# A nanobody against a Thalassolituus thioesterase-like protein

The target is a fluoroacetyl-CoA-specific thioesterase-like domain-containing protein from Thalassolituus, possibly just one domain of it. The site is a group of strands with adjoining loops, mixing nonpolar and charged side chains. Every structure and binding effect here is computed, and none is measured.

Target sequence: MQIGDRYELEVDITAAYTAQGLCTTIEERFPEVLATAKMIALMELAASRLMTPLLAAGELSVGVHVNVTHIAPTPVGASVKVSAEYLGKPADFYEFEVRLEDAAGIAGAGTHGRAIVAEERLLQGAERRR

Starting nanobody: QVQLVESGGGLVRPGGSLRLSCAASGSTFGIYSYGWYRQAPGKQRELVARIFSNGIANYADSVKGRFTISRDNAKNAVYLQMNSLKPEDTAVYYCNAMEIGGSLLKYWGQGTQVTVSS

In silico complex, binder last:
Amino acid sequence: MQIGDRYELEVDITAAYTAQGLCTTIEERFPEVLATAKMIALMELAASRLMTPLLAAGELSVGVHVNVTHIAPTPVGASVKVSAEYLGKPADFYEFEVRLEDAAGIAGAGTHGRAIVAEERLLQGAERRR
Amino acid sequence: QVQLVESGGGLVRPGGSLRLSCAASGSTFGIYSYGWYRQAPGKQRELVARIFSNGIANYADSVKGRFTISRDNAKNAVYLQMNSLKPEDTAVYYCNAMEIGGSLLKYWGQGTQVTVSS
């Protein structure tokens, strides 16, 4: 993976991708548009897929920071393109520009940092938090 | 807001050198990462080098060992030293500023033409 490498995926927004669809118990009402949390998940997926060739056996990538703005609402039934561009590695984290676009243009954008971790070590660390 | 002005482009023979400059003004210089992008006719703009606020630089494979990006925080300037130039390096070169973990906006200069004539 070199700087400027880019990955793009295209998805259709379904009711499952709304804040209403993401919640397991609901007395609250949320609009029938793409949830910010799902936009972030798709952005992480795009960056993660760019990193796949870097992973040795037993390694995963994990998100360490997300700094994005959800600029416009995308309705259920619309298509989006979600992309990540590798910006470089200033320290221990791989830095990405992430974007989400619908038919009207940019609907979300920002930066995302990811790290490579050994899965076994990560899970041992999580177990110690019990 | 950040304003970026590139200079130093021109016509050069294969194997020659050029140094591009990017003068930055407006907001605080030191919080930004700076990238040099290039765009050849009929192609998409591509990132060739980036220098982060901590001074760490990264390069595309096509320019590694030939190009060096640097920053001078005292002069609010970014440089791209281009050595061993090839015809394939012919493009408009753009300076870009981004705050990693900060503002969504990317700032662009007007571009400077580099022509490597074989």

Numbering is sequential along each chain, with no antibody scheme applied. At the start, the binder's CDR2 lies along target Leu87 to Pro90, its CDR3 reaches across the strands bearing Asn67, Glu97 and Thr111, and its framework meets Glu85 and the target's N-terminus. All swaps are in the binder. Each candidate is built on and compared with the reference, the best design so far.

## CDR2 and CDR3 across the strands

The entry for Phe52Leu/Leu104Phe lists its predicted effect on binding as strongly unfavorable. In the reference, Phe52 rests on target Gly88 and Pro90, and Leu104 on Val68, Thr69, Ile71 and Ala109. The candidate has no reliable pose, so its contacts are unknown. Losing a flat ring against glycine and proline could matter, but either swap may be responsible.

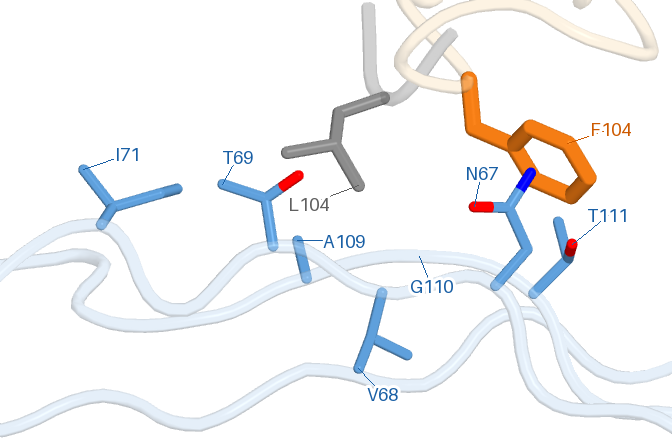
Leu104Phe overlaid on the reference pose near Val68, Thr69, Ile71 and Ala109, with the old side chain gray, the new one orange and target residues blue. Each close-up shows one of several predicted models, with close polar atoms joined by dashes; only those that persist from model to model count as bonds in the text.

The Arg50Lys/Ile100Val variant is a drop, predicted to bind much more weakly. Arg50 lies against target Leu87 and Ile100 against Glu95. Both swaps keep the general chemistry but trim the side chain, which may loosen the fit. The modelled placement is too uncertain to check this.

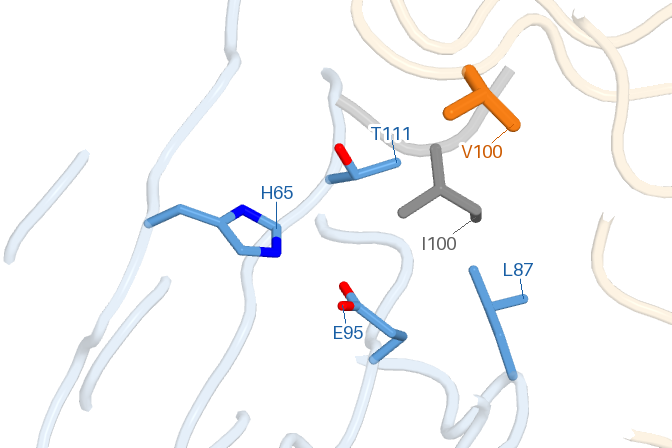
Ile100Val overlaid on the reference pose near target His65, Leu87, Glu95 and Thr111.

One would expect the Asn58Ile/Tyr59Thr variant to bind far less tightly than the reference. Asn58 sits on target Gly88 and hydrogen-bonds to the Lys89 backbone, while Tyr59 only grazes Ile3. Isoleucine's side chain cannot make that bond, a plausible cost, though no dependable pose emerges to confirm it.

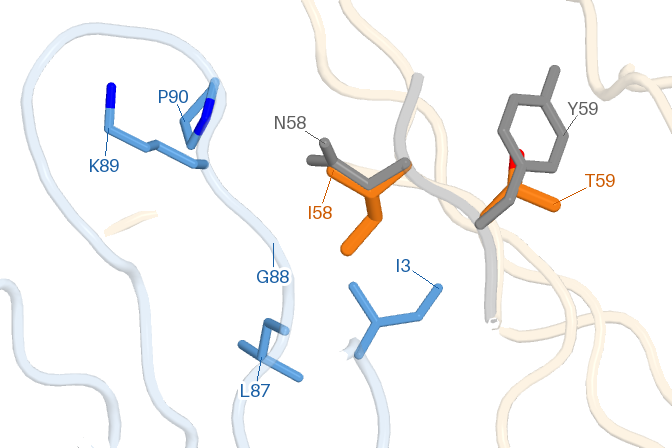
Asn58Ile/Tyr59Thr overlaid on the reference pose beside target Ile3, Gly88 and Lys89.

Carrying Arg50Asn/Phe52Leu, the modelled complex appears much less stable than the reference, and its arrangement is uncertain. Asparagine lacks the long stem that arginine can lay against target Leu87, and leucine lacks the ring that covers Gly88 and Pro90. Together they probably thin the CDR2 contact.

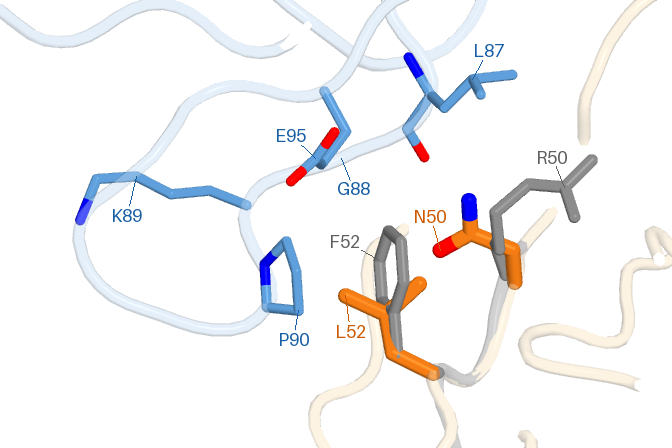
Arg50Asn/Phe52Leu overlaid on the reference pose along target Leu87 to Pro90.

For Met98Glu/Ile100Pro, the computed effect on binding is strongly unfavorable. Met98 touches target Leu87 and Glu97, so a glutamate here would bring negative charge to a nonpolar side chain and another acid. Proline, replacing the isoleucine against Glu95, also restricts the backbone. With no trustworthy pose, both explanations remain inferences.

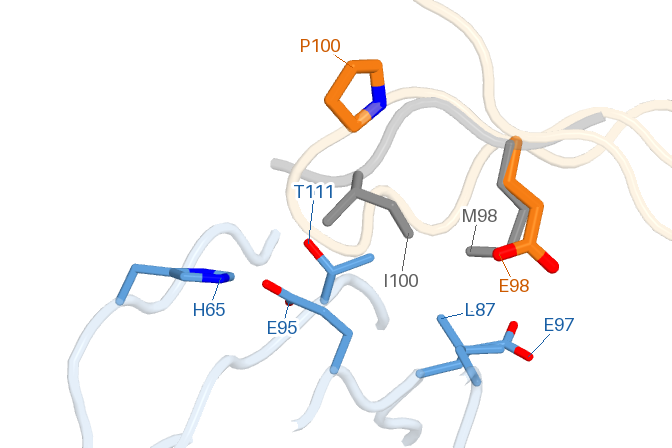
Met98Glu/Ile100Pro overlaid on the reference pose near target Leu87, Glu95 and Glu97.

The Phe52Thr/Leu104Tyr variant is a drop, with far weaker predicted binding and no clear placement. Threonine offers little surface to target Gly88 and Pro90, and tyrosine adds bulk and a hydroxyl where leucine meets a largely nonpolar patch. Their effects cannot be separated. The starting design remains the reference.

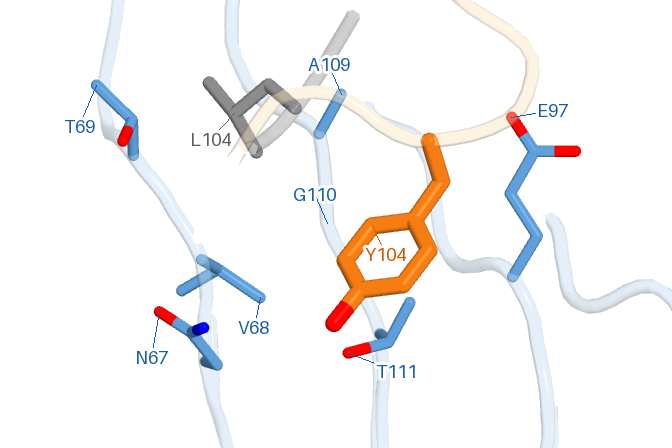
Leu104Tyr overlaid on the reference pose near target Val68, Thr69, Glu97 and Ala109.

## The CDR3 tip and the Pro90 loop

One would expect the Ser103Arg/Leu104Phe variant to bind more tightly, and it becomes the reference. Neither serine nor arginine at 103 holds a lasting target contact. Phe104 keeps target Ala109 but trades Val68, Thr69 and Ile71 for Glu97, Gly110 and Thr111. A ring may suit the flat surface over alanine and glycine, although Arg103 could contribute indirectly. Leu104Phe also appears in the first candidate, so suspicion there shifts toward Phe52Leu.

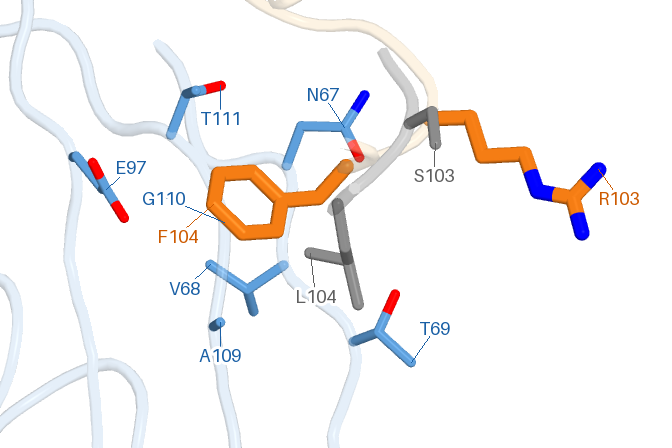
Ser103Arg/Leu104Phe with target Val68, Thr69, Glu97 and Ala109 to Thr111.

With Phe52Ala/Gly101Tyr, the predicted complex appears far less stable than the reference. Alanine removes the ring from target Gly88 and Pro90. Tyrosine replaces a flexible glycine whose backbone hydrogen-bonds to Asn67 and Thr111, and might disturb that turn. The pose is too doubtful to show either effect.

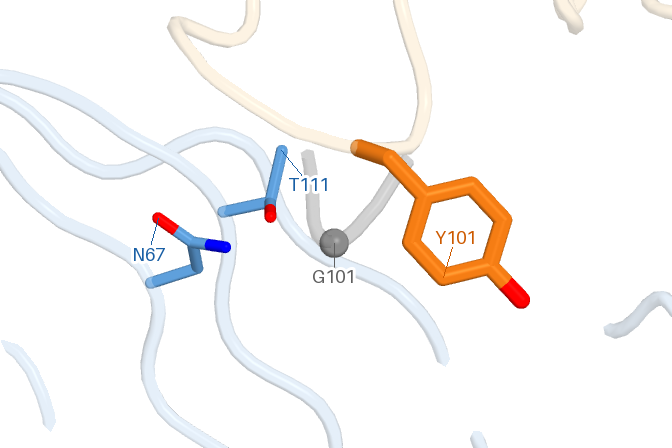
Gly101Tyr overlaid on the reference pose beside target Asn67 and Thr111.

The entry for Phe52Val/Ile56Met gives its predicted effect as strongly unfavorable, with no settled pose. Both original side chains lean on target Pro90. The replacements are still hydrophobic, but valine is short and methionine flexible, suggesting that this loop needs a matching shape as well as nonpolar surface.

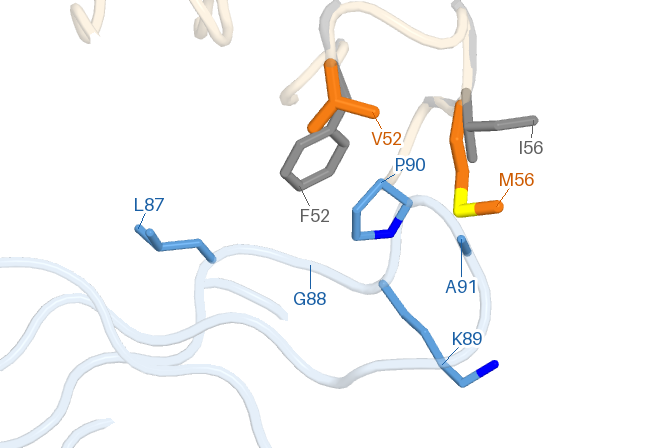
Phe52Val/Ile56Met overlaid on the reference pose around target Gly88, Pro90 and Ala91.

The Asn54Arg/Gly102Phe variant is a drop, computed to bind much more weakly. Asn54 hydrogen-bonds to the backbone of target Pro90, whereas Arg54 finds no stable partner. The Gly102 backbone hydrogen-bonds to Asn67, which Phe102 merely brushes. The larger residues seem to give up well-aligned bonds and gain almost no packing.

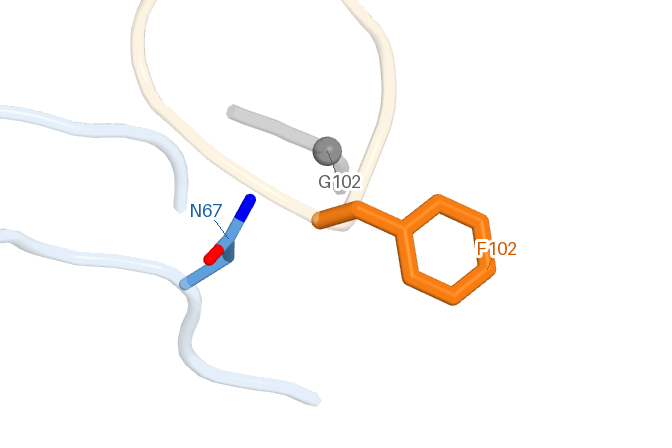
Gly102Phe beside target Asn67.

One would expect the Phe52Tyr/Phe104Asn variant to bind far more weakly, and it cannot be placed reliably. Tyrosine keeps a ring for target Gly88 and Pro90, but adds a hydroxyl. Asparagine removes the broad cover over Glu97 and Ala109 to Thr111. That loss might suffice, so tyrosine's own effect stays open.

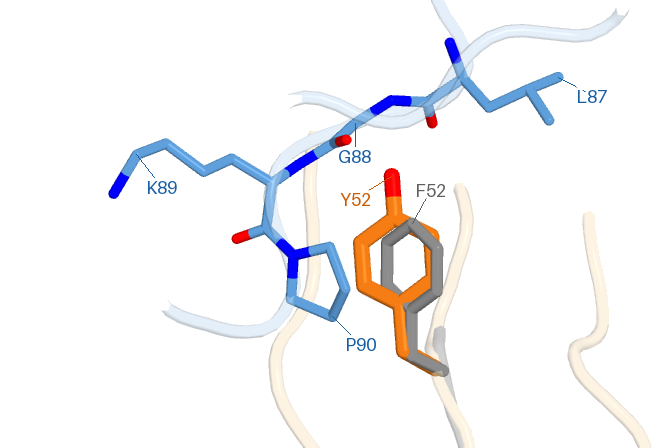
Phe52Tyr overlaid on the reference pose along target Leu87 to Pro90.

## Around Leu87 and Glu95

Carrying Ile100Met/Gly101Arg, the modelled complex appears more stable, and both swaps join the reference. Ile100 contacts only target Glu95, while the longer Met100 also reaches Leu87 and Thr111 and makes a backbone hydrogen bond to Thr111. Position 101 gives up its backbone bonds to Asn67 and Thr111. Instead, Arg101 lies against His65, hydrogen-bonds to it and forms a salt bridge with Glu95. Binder Phe52 also gains Leu87 and Glu95. Fuller packing and charge pairing could both help, and glycine is evidently not essential at 101.

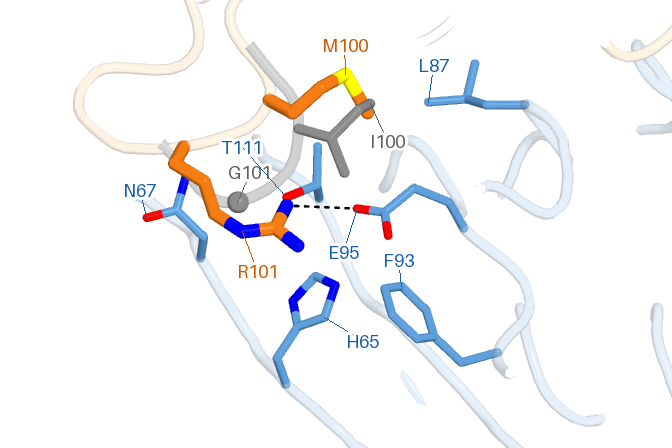
Ile100Met/Gly101Arg among target His65, Asn67, Leu87, Glu95 and Thr111.

The entry for Met98Leu/Glu99Arg lists a favorable predicted effect, and this candidate becomes the reference. Leu98 touches target Leu87 just as methionine does, and position 99 has no persistent contact before or after. Binder Tyr37 regains a hydrogen bond to Glu85 seen at the start, but Phe52 leaves Glu95 and Arg101 loses its salt bridge. These contacts do not clearly explain the gain. Replacing an acid with a base may suit a site bearing several glutamates.

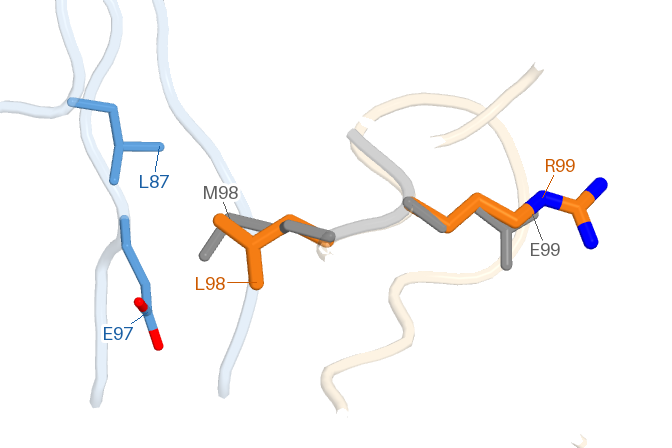
Met98Leu/Glu99Arg near target Leu87 and Glu97.

The Leu98Thr/Phe104Ile variant is a drop, predicted to bind far less well. The shorter, more polar Thr98 loses hold of target Leu87. Ile104 keeps Glu97, Ala109 and Gly110 but misses Thr111, which phenylalanine reaches. Reduced nonpolar coverage at either position, or both, is the likely cause.

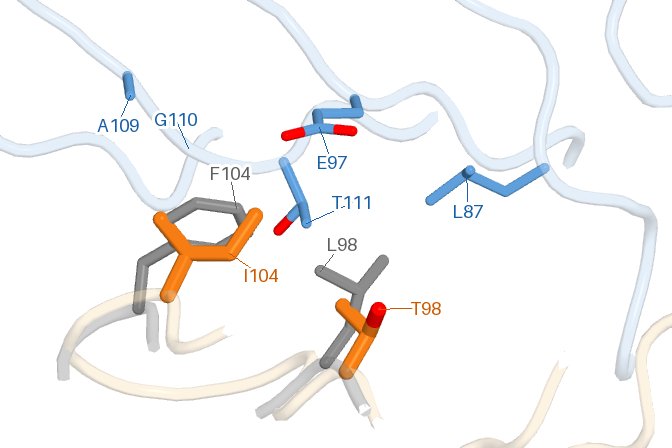
Leu98Thr/Phe104Ile with target Leu87, Glu97 and Ala109 to Thr111.

One would expect the Arg50Lys/Ile56Leu variant to bind more weakly, so the reference stands. Lys50 still meets target Leu87, and Leu56 still meets Pro90. Nearby, binder Leu47 gains contact with Leu87 while Leu98 loses it. A small shift in fit may be responsible, but the swapped residues' own contacts offer no explanation.

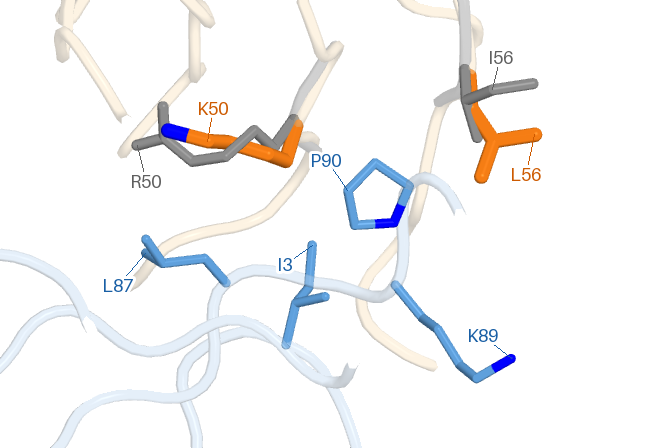
Arg50Lys/Ile56Leu near target Ile3, Leu87, Lys89 and Pro90.

## The whole interface

The best design carries Met98Leu/Glu99Arg/Ile100Met/Gly101Arg/Ser103Arg/Leu104Phe, all in CDR3. It is predicted to bind far better than the starting nanobody, and its interface is modelled with confidence.

Final nanobody: QVQLVESGGGLVRPGGSLRLSCAASGSTFGIYSYGWYRQAPGKQRELVARIFSNGIANYADSVKGRFTISRDNAKNAVYLQMNSLKPEDTAVYYCNALRMRGRFLKYWGQGTQVTVSS

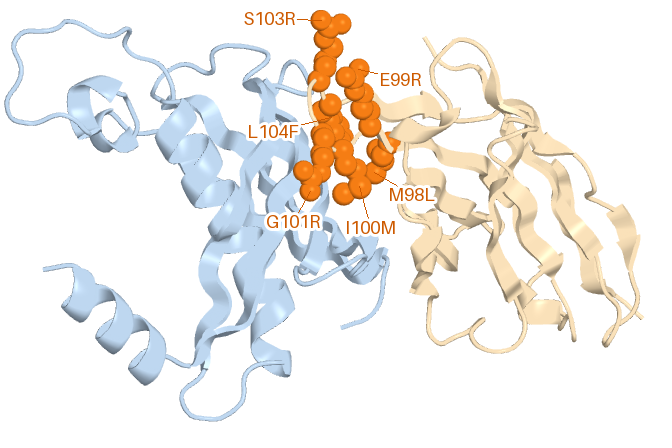
The whole final complex, with the target pale blue, the binder pale orange and side chains that differ from the start as orange spheres.

The predictions favor a binder that surrounds target Leu87 with nonpolar surface, supplied here by Phe52, Leu98, Met100 and the stem of Arg50. The Gly88 to Pro90 stretch suits a phenyl ring at 52, isoleucine at 56, and short amides at 54 and 58 that bond to its backbone. The strand from Ala109 to Thr111 suits another ring, Phe104, while the backbones of Met100 and Gly102 hydrogen-bond to Asn67, and that of Met100 to Thr111.

At the edges, binder Tyr37 bonds to target Glu85, Leu47 covers Ile3 and Gly4, and Asp61 meets Gln2. Lys106 pairs with Glu97 despite lying near the target's like-charged Arg99. These positions are not varied. The binder's arginines at 99, 101 and 103 accompany predicted gains but show no steady contacts in the final model, so their role is uncertain.

The predictions argue against replacing Phe52, since every candidate that does so fares far worse. They also disfavor shortening Arg50, small polar residues at 98 or 104, an acid at 98, and swaps that sacrifice the hydrogen bonds at 54, 58 and 102. Because all swaps come in pairs, each preference for a single position remains an inference.